Engineer: A leucine on one of the target's loops sits in the middle of this site, surrounded by binder side chains. The target is a bacterial aspartate/homoserine dehydrogenase NAD-binding domain-containing protein, and the binder is a nanobody, numbered sequentially rather than by an antibody scheme.

The target sequence is MTEHNIAIVGLGRVGTVFLQRMLARREEGVNIVRVAQLSKTDGLKMAEEAGLPTGTIDDIVAEGSGVDVIFDLTGSPDVRQQLREKLAAAGNRHTVIAPESIARLMWTLMETGEDLPEVHAAGGY

The starting nanobody is QVQLVESGGGLVQAGDSLRLSCAASGLTSSDYVLGWFRQAPGREREFVASIDSDGDPVYGTDSVKGRFAISRDNAKNTMYLQMNSLKPEDTAVYYCAAFDKDYYDSDLAYWGQGTQVTVSS

Backbone model:
């Protein structure tokens, strides 16, 4: 088994599309632990309809090492800094913050229909 | 240009209610989300609640859920925060914000000047 526990911060235009694709691949070992958005976007409604836990970035950080990757799809340097500071304050050296550029790379690879091999775990941990 | 003006803050006793108002003007799009944030001394600014143009709210931490109610009057471009059963830990400066629905945080938001809410025991 390889299950990837992810969280998504930002369910605007980019995050909504990313969430939709991740939900379509849930049975392939993607577990969406929590999503965070501050307004009732289409993406937040989609997460609620799918039964996903919602909340703020504090709620995501509170999940601890139960989250492998946080996708920061907000485009916000301040959110990225807050996530880094909050993870450090929590003593969490496991969870990796993935910026939008990583999500876009994954998007491109998924659109070709070709799955990537598991990359070296040190980059994700 | 864009102006957000808060009112309704003040000093109250624990258990009291307050209603905050935020009058918005100069917004160029009806798709802006209006929201309330608060900041206590020595703490980070935290999200309290938001409401979109359709009147759909999102609330922050579970601690404010059920005690606070956000509403919006689009005809007056005014947003309200009804705060019931106030506790000393609700003491903060409350800020009105207008931000694009695609943002999680308020990096590119318009902000009001803030209104002080003080809740004494």

Analyst: That is target Leu38, which lies against binder Phe37, Phe47, Val58, Phe99 and Tyr104. Every structure and binding effect we discuss is computed, not measured in a laboratory. Each mutant is compared with the parent sequence, the best design up to that point.

Engineer: What does Tyr104→Leu do in CDR3?

Analyst: It is predicted to be strongly deleterious, so the parent stays. Tyr104 fills a pocket lined by target Val9, Ala36, Leu38, Ile57, Thr74 and Val79, and hydrogen-bonds to the backbone of target Ile57. The mutant has no reliable pose, probably because leucine is shorter and lacks both ring and hydroxyl.

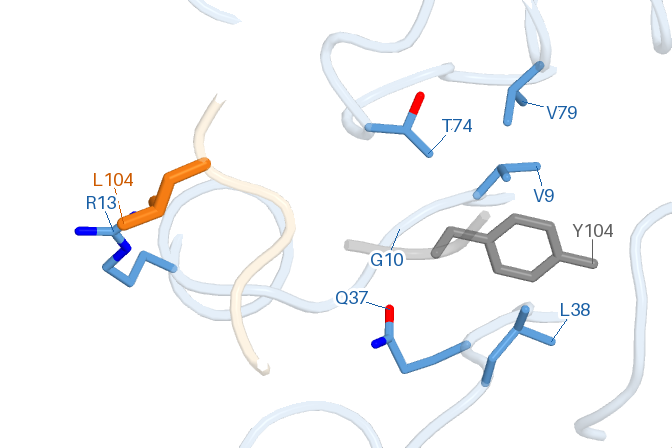
Tyr104→Leu overlaid on the parent's pose near target Val9, Leu38 and Thr74, with the old side chain gray, the new orange and target residues blue. Only one of the repeated predictions is pictured each time, with dashes for its possible hydrogen bonds; the text follows the consensus of the predictions, so the two can differ.

Engineer: And Asp102→Asn, in the same loop?

Analyst: The modelled interface improves, and this becomes the parent sequence. Asp102 forms a salt bridge and a hydrogen bond with target Arg13, whereas Asn102 only grazes Gly12 and Arg13. The backbone of binder Pro57 gains a hydrogen bond to target Lys40, but the contacts don't clearly explain the gain.

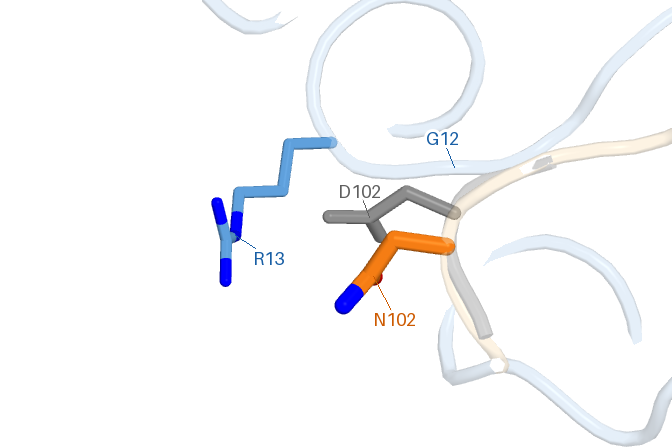
Asp102→Asn beside target Gly12 and Arg13.

Engineer: What about Phe99→Trp, Asn102→Asp and Tyr103→Asp together?

Analyst: The combination is predicted to be neutral and isn't kept. The salt bridge to target Arg13 returns, either ring at 99 rests on Leu38, and position 103 still only brushes Gln37. Binder Lys101 loses its backbone bond to Gln37 and Asp105 leaves target Val79, so gains and losses may cancel.

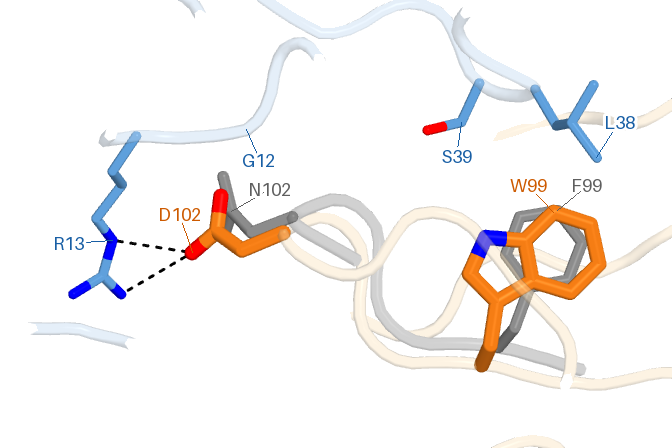
Asn102→Asp and Phe99→Trp with target Arg13 and Leu38.

Engineer: Further along CDR3, how do Asp105→Pro, Asp107→Arg and Leu108→Tyr fare?

Analyst: Predicted affinity is higher, and all three enter the parent sequence. Both aspartates give up hydrogen bonds to target Ser76. Pro105 now touches Leu38, while Arg107 and binder Ser106 lie against target Asp78. Position 108 has no steady contact either way. Replacing an acid near Asp78 plausibly relieves repulsion, though no substitution can take sole credit.

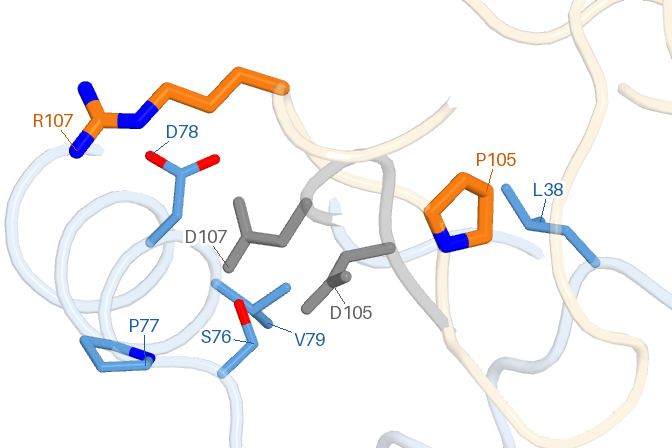
Asp105→Pro and Asp107→Arg near target Leu38, Ser76 and Asp78.

Engineer: Does Phe99→Trp matter on its own?

Analyst: Predicted affinity is essentially unchanged, and Phe99 stays. Both rings sit against target Leu38, and the larger one finds no new partner.

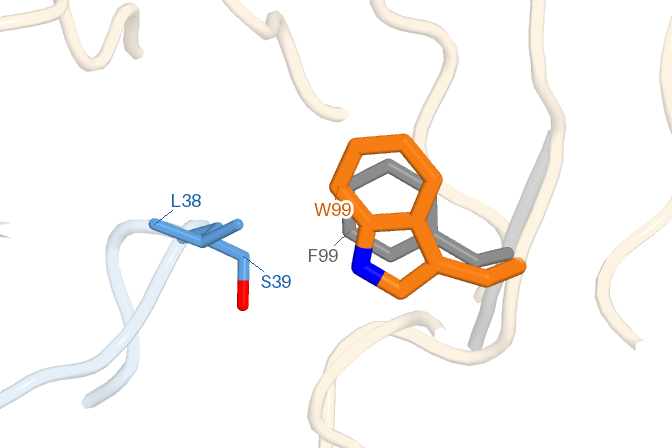
Phe99→Trp beside target Leu38 and Ser39.

Engineer: What happens with Ala109→Gly, at the end of CDR3?

Analyst: It is predicted to be beneficial, and Gly109 joins the parent sequence. Neither residue steadily touches the target, but binder Arg107 gains contact with target Gln82 and a salt bridge to Glu85. Glycine's backbone freedom may let the loop position that arginine better.

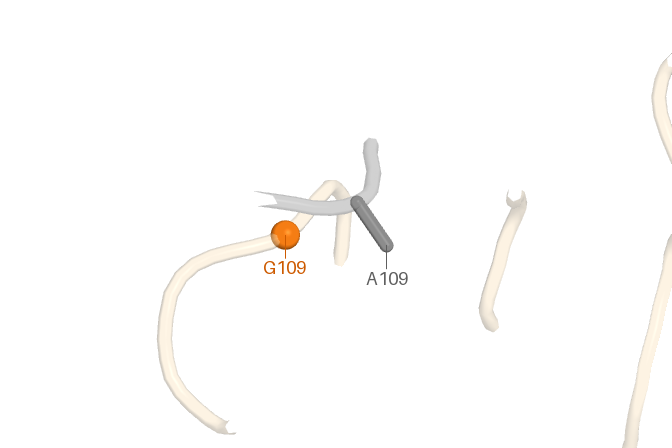
Ala109→Gly, with no target residue near enough to be drawn.

Engineer: Take Phe99→Thr, Pro105→Ile and Ser106→Tyr.

Analyst: The modelled interface deteriorates sharply, so they are dropped. Positions 99 and 105 both lose target Leu38, and the pose shifts. Tyr106 takes up the pocket contacts that Tyr104 makes in the parent, while binder Lys101 loses its backbone bonds to target Gln37 and Ser39. A tyrosine in the pocket seems insufficient when the surrounding loop is displaced.

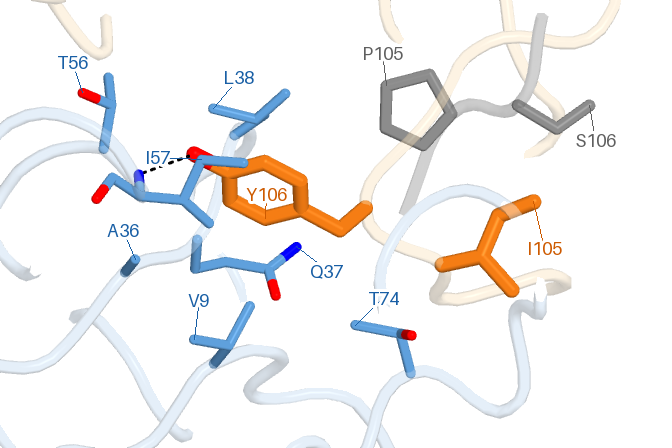
Ser106→Tyr and Pro105→Ile, with the old binder overlaid on the new pose, near target Val9, Leu38 and Ile57.

Engineer: How about Val33→Gln in CDR1, with Phe99→Leu and Tyr104→Phe?

Analyst: Predicted affinity is far lower, and the parent stands. No dependable pose emerges. In the parent, Val33 touches target Ser39, Phe99 covers Leu38 and Tyr104 bonds to Ile57. Losing the tyrosine hydroxyl is a plausible cause, but it isn't isolated.

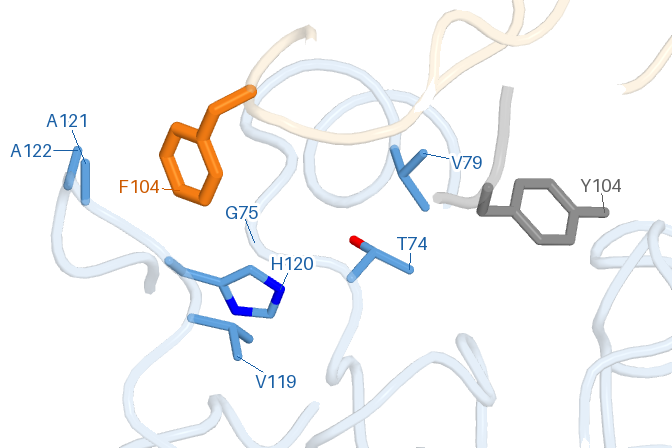
Tyr104→Phe overlaid on the parent's pose, near target Thr74, Val79 and His120.

Engineer: What does Pro105→Thr do alone?

Analyst: It is predicted to be strongly deleterious, so Pro105 remains. Threonine touches target Val79 instead of Leu38. Binder Phe47 also loses target Thr56, and Ser106 loses Asp78. This suggests that proline's rigid ring shapes the loop as well as covering the leucine.

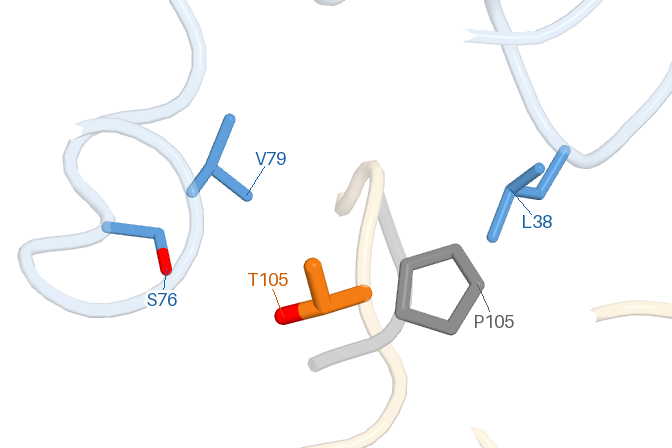
Pro105→Thr among target Leu38, Ser76 and Val79.

Engineer: Moving to CDR2, what about Ser50→Asp?

Analyst: Predicted affinity falls steeply, and the substitution is discarded. Ser50 hydrogen-bonds to the backbone of target Leu38, while the mutant has no credible pose. Aspartate probably buries a charge beside the leucine, and cannot donate a hydrogen bond as serine can.

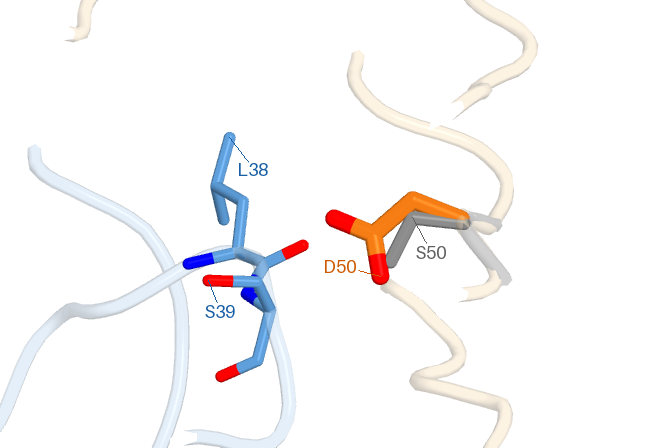
Ser50→Asp overlaid on the parent's pose, beside target Leu38 and Ser39.

Engineer: And Pro57→Phe, Val58→Phe and Tyr108→Phe?

Analyst: The modelled interface deteriorates badly, and none is kept. Position 57 still skims target Lys40, and 108 retains the contact with Asp78 that it has in this parent. Phe58 keeps Leu38, Lys40 and Leu44 but trades Ser39 for Thr54. Extra bulk may fit poorly, though these small differences don't explain so large a drop.

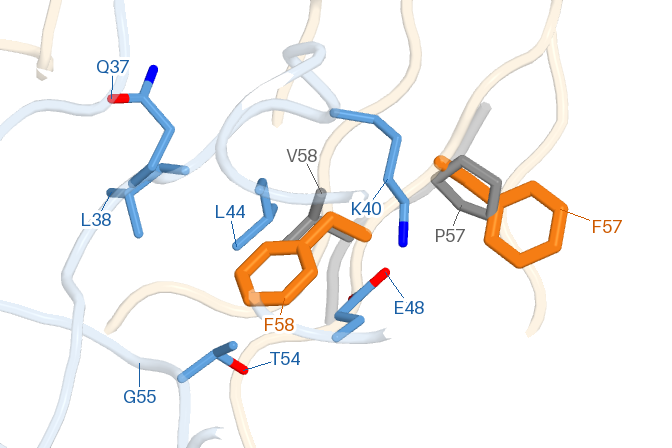
Val58→Phe and Pro57→Phe near target Leu38, Lys40, Leu44 and Thr54.

Engineer: What comes of Phe99→Leu, Asn102→Thr and Arg107→Gly?

Analyst: Together they are predicted to be highly deleterious, leaving the parent in place. The mutant has no trustworthy pose. Glycine cannot replace Arg107's salt bridges to target Asp78 and Glu85, but the ring on Leu38 and the asparagine beside Arg13 go too, so the cause is uncertain.

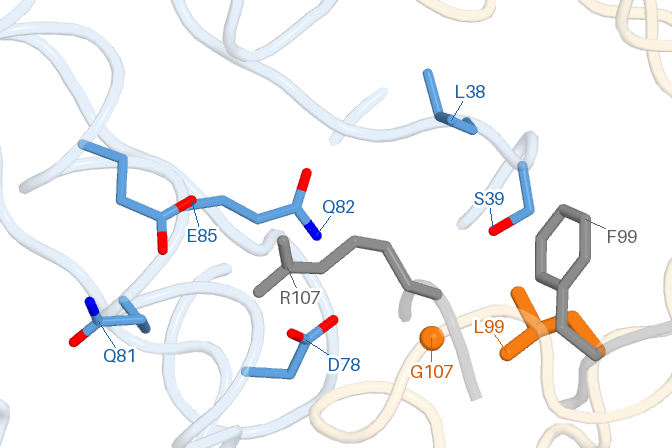
Arg107→Gly and Phe99→Leu overlaid on the parent's pose, with target Leu38, Asp78 and Glu85.

Engineer: Suppose Ser50→Asp comes with Asp52→Glu and Ser106→Tyr.

Analyst: Predicted affinity is much lower, so the parent stays. Again no pose is convincing. Ser50→Asp does this alone, which leaves little to learn about Asp52, normally just within reach of target Lys40, or Ser106, normally against Asp78.

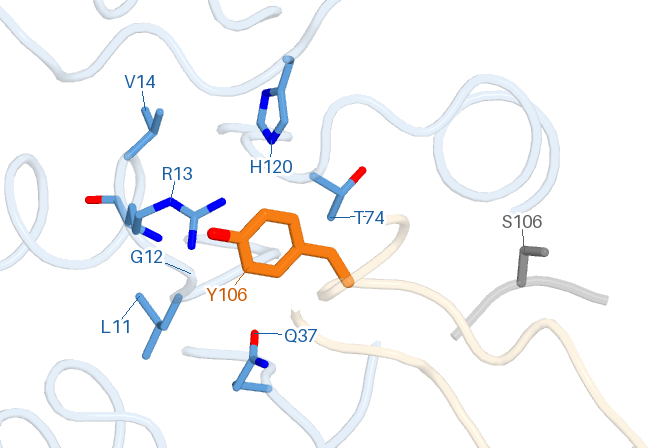
Ser106→Tyr overlaid on the parent's pose, near target Arg13, Gln37 and Thr74.

Engineer: What about Asp56→Asn in CDR2?

Analyst: That is predicted to be neutral, and Asp56 is retained. Asparagine keeps the contact with target Lys40 but loses the salt bridge to Lys45. That charge pair seems to add little, perhaps because water competes for it.

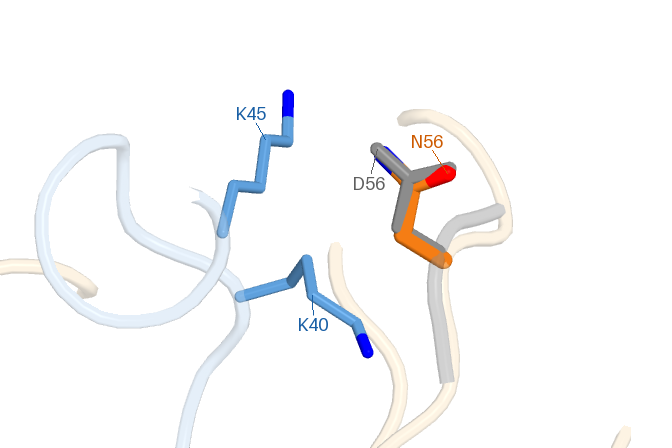
Asp56→Asn with target Lys40 and Lys45.

Engineer: How does Phe99→Trp fare now that the parent carries Gly109?

Analyst: The modelled interface is about as good as before, and Phe99 stays. Tryptophan again rests on target Leu38, while binder Ser106 switches from simple contact with Asp78 to a hydrogen bond. Either aromatic appears to suit.

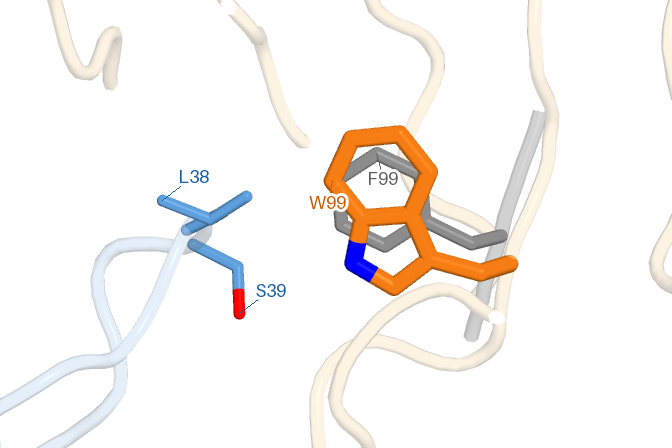
Phe99→Trp next to target Leu38 and Ser39.

Engineer: Consider Pro57→Gln, Lys101→Ser and Ser106→His.

Analyst: The modelled interface deteriorates markedly, and the set is rejected. Ser101 loses Lys101's backbone bonds to target Gln37 and Ser39 and hardly reaches Thr41. Positions 57 and 106 keep similar contacts, but binder Phe47 loses target Thr56 and Val58 loses Leu44. Since serine has the same backbone groups as lysine, the loop has probably moved, though any of the three could be responsible.

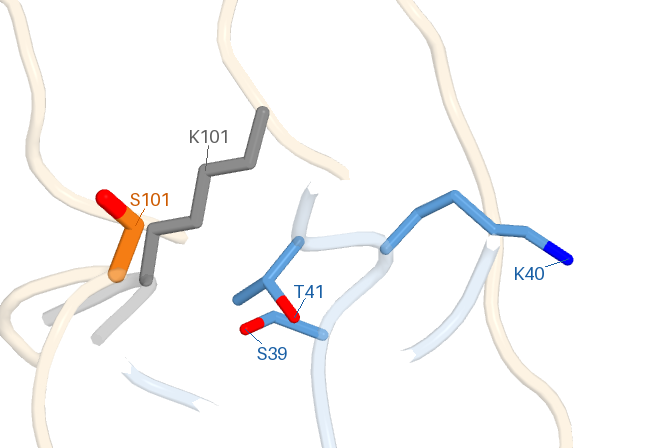
Lys101→Ser beside target Ser39, Lys40 and Thr41.

Engineer: And Val33→Ile, Tyr104→Phe and Arg107→Ser?

Analyst: They are predicted to be severely deleterious and aren't carried forward. No reliable pose remains. The mutant enlarges the side chain at target Ser39, and removes both the hydroxyl in the pocket and the charge facing Asp78 and Glu85. Their separate costs are unknown.

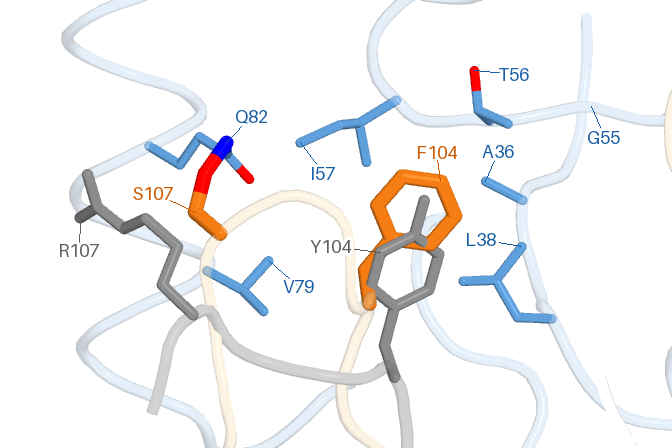
Tyr104→Phe and Arg107→Ser overlaid on the parent's pose, near target Leu38, Ile57 and Gln82.

Engineer: Which design is best overall?

Analyst: The one carrying Asp102→Asn, Asp105→Pro, Asp107→Arg, Leu108→Tyr and Ala109→Gly. Its predicted affinity is far higher than the starting nanobody's, and its interface is modelled with confidence.

Its sequence is QVQLVESGGGLVQAGDSLRLSCAASGLTSSDYVLGWFRQAPGREREFVASIDSDGDPVYGTDSVKGRFAISRDNAKNTMYLQMNSLKPEDTAVYYCAAFDKNYYPSRYGYWGQGTQVTVSS

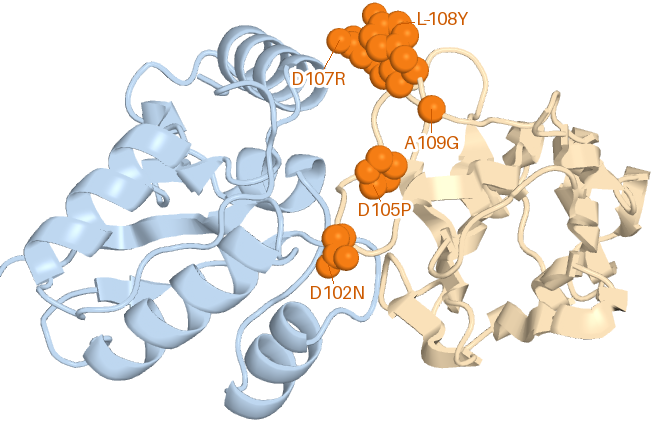
The whole final complex, with the target pale blue, the binder pale orange and side chains that differ from the start as orange spheres.

Engineer: So what does this target want from a binder?

Analyst: The predictions favor tyrosine at binder position 104, filling the pocket and bonding to the backbone of target Ile57. Around target Leu38 they favor a hydrophobic collar of binder Phe37, Phe47, Val58, Pro105 and either aromatic, Phe or Trp, at 99, with a small, uncharged Ser50 bonding to the leucine's backbone. Binder Lys101's backbone should stay against target Gln37 and Ser39. Arg107 appears to suit the acidic Asp78 and Glu85, helped by a flexible Gly109, while salt bridges to target Arg13 and Lys45 look dispensable.

The predictions argue against leucine at 104, aspartate at 50 and threonine at 105. Phenylalanine at 104, non-aromatic residues at 99, bulk at 58 or 106 and loss of Arg107 also look risky, although that evidence comes only from combined substitutions.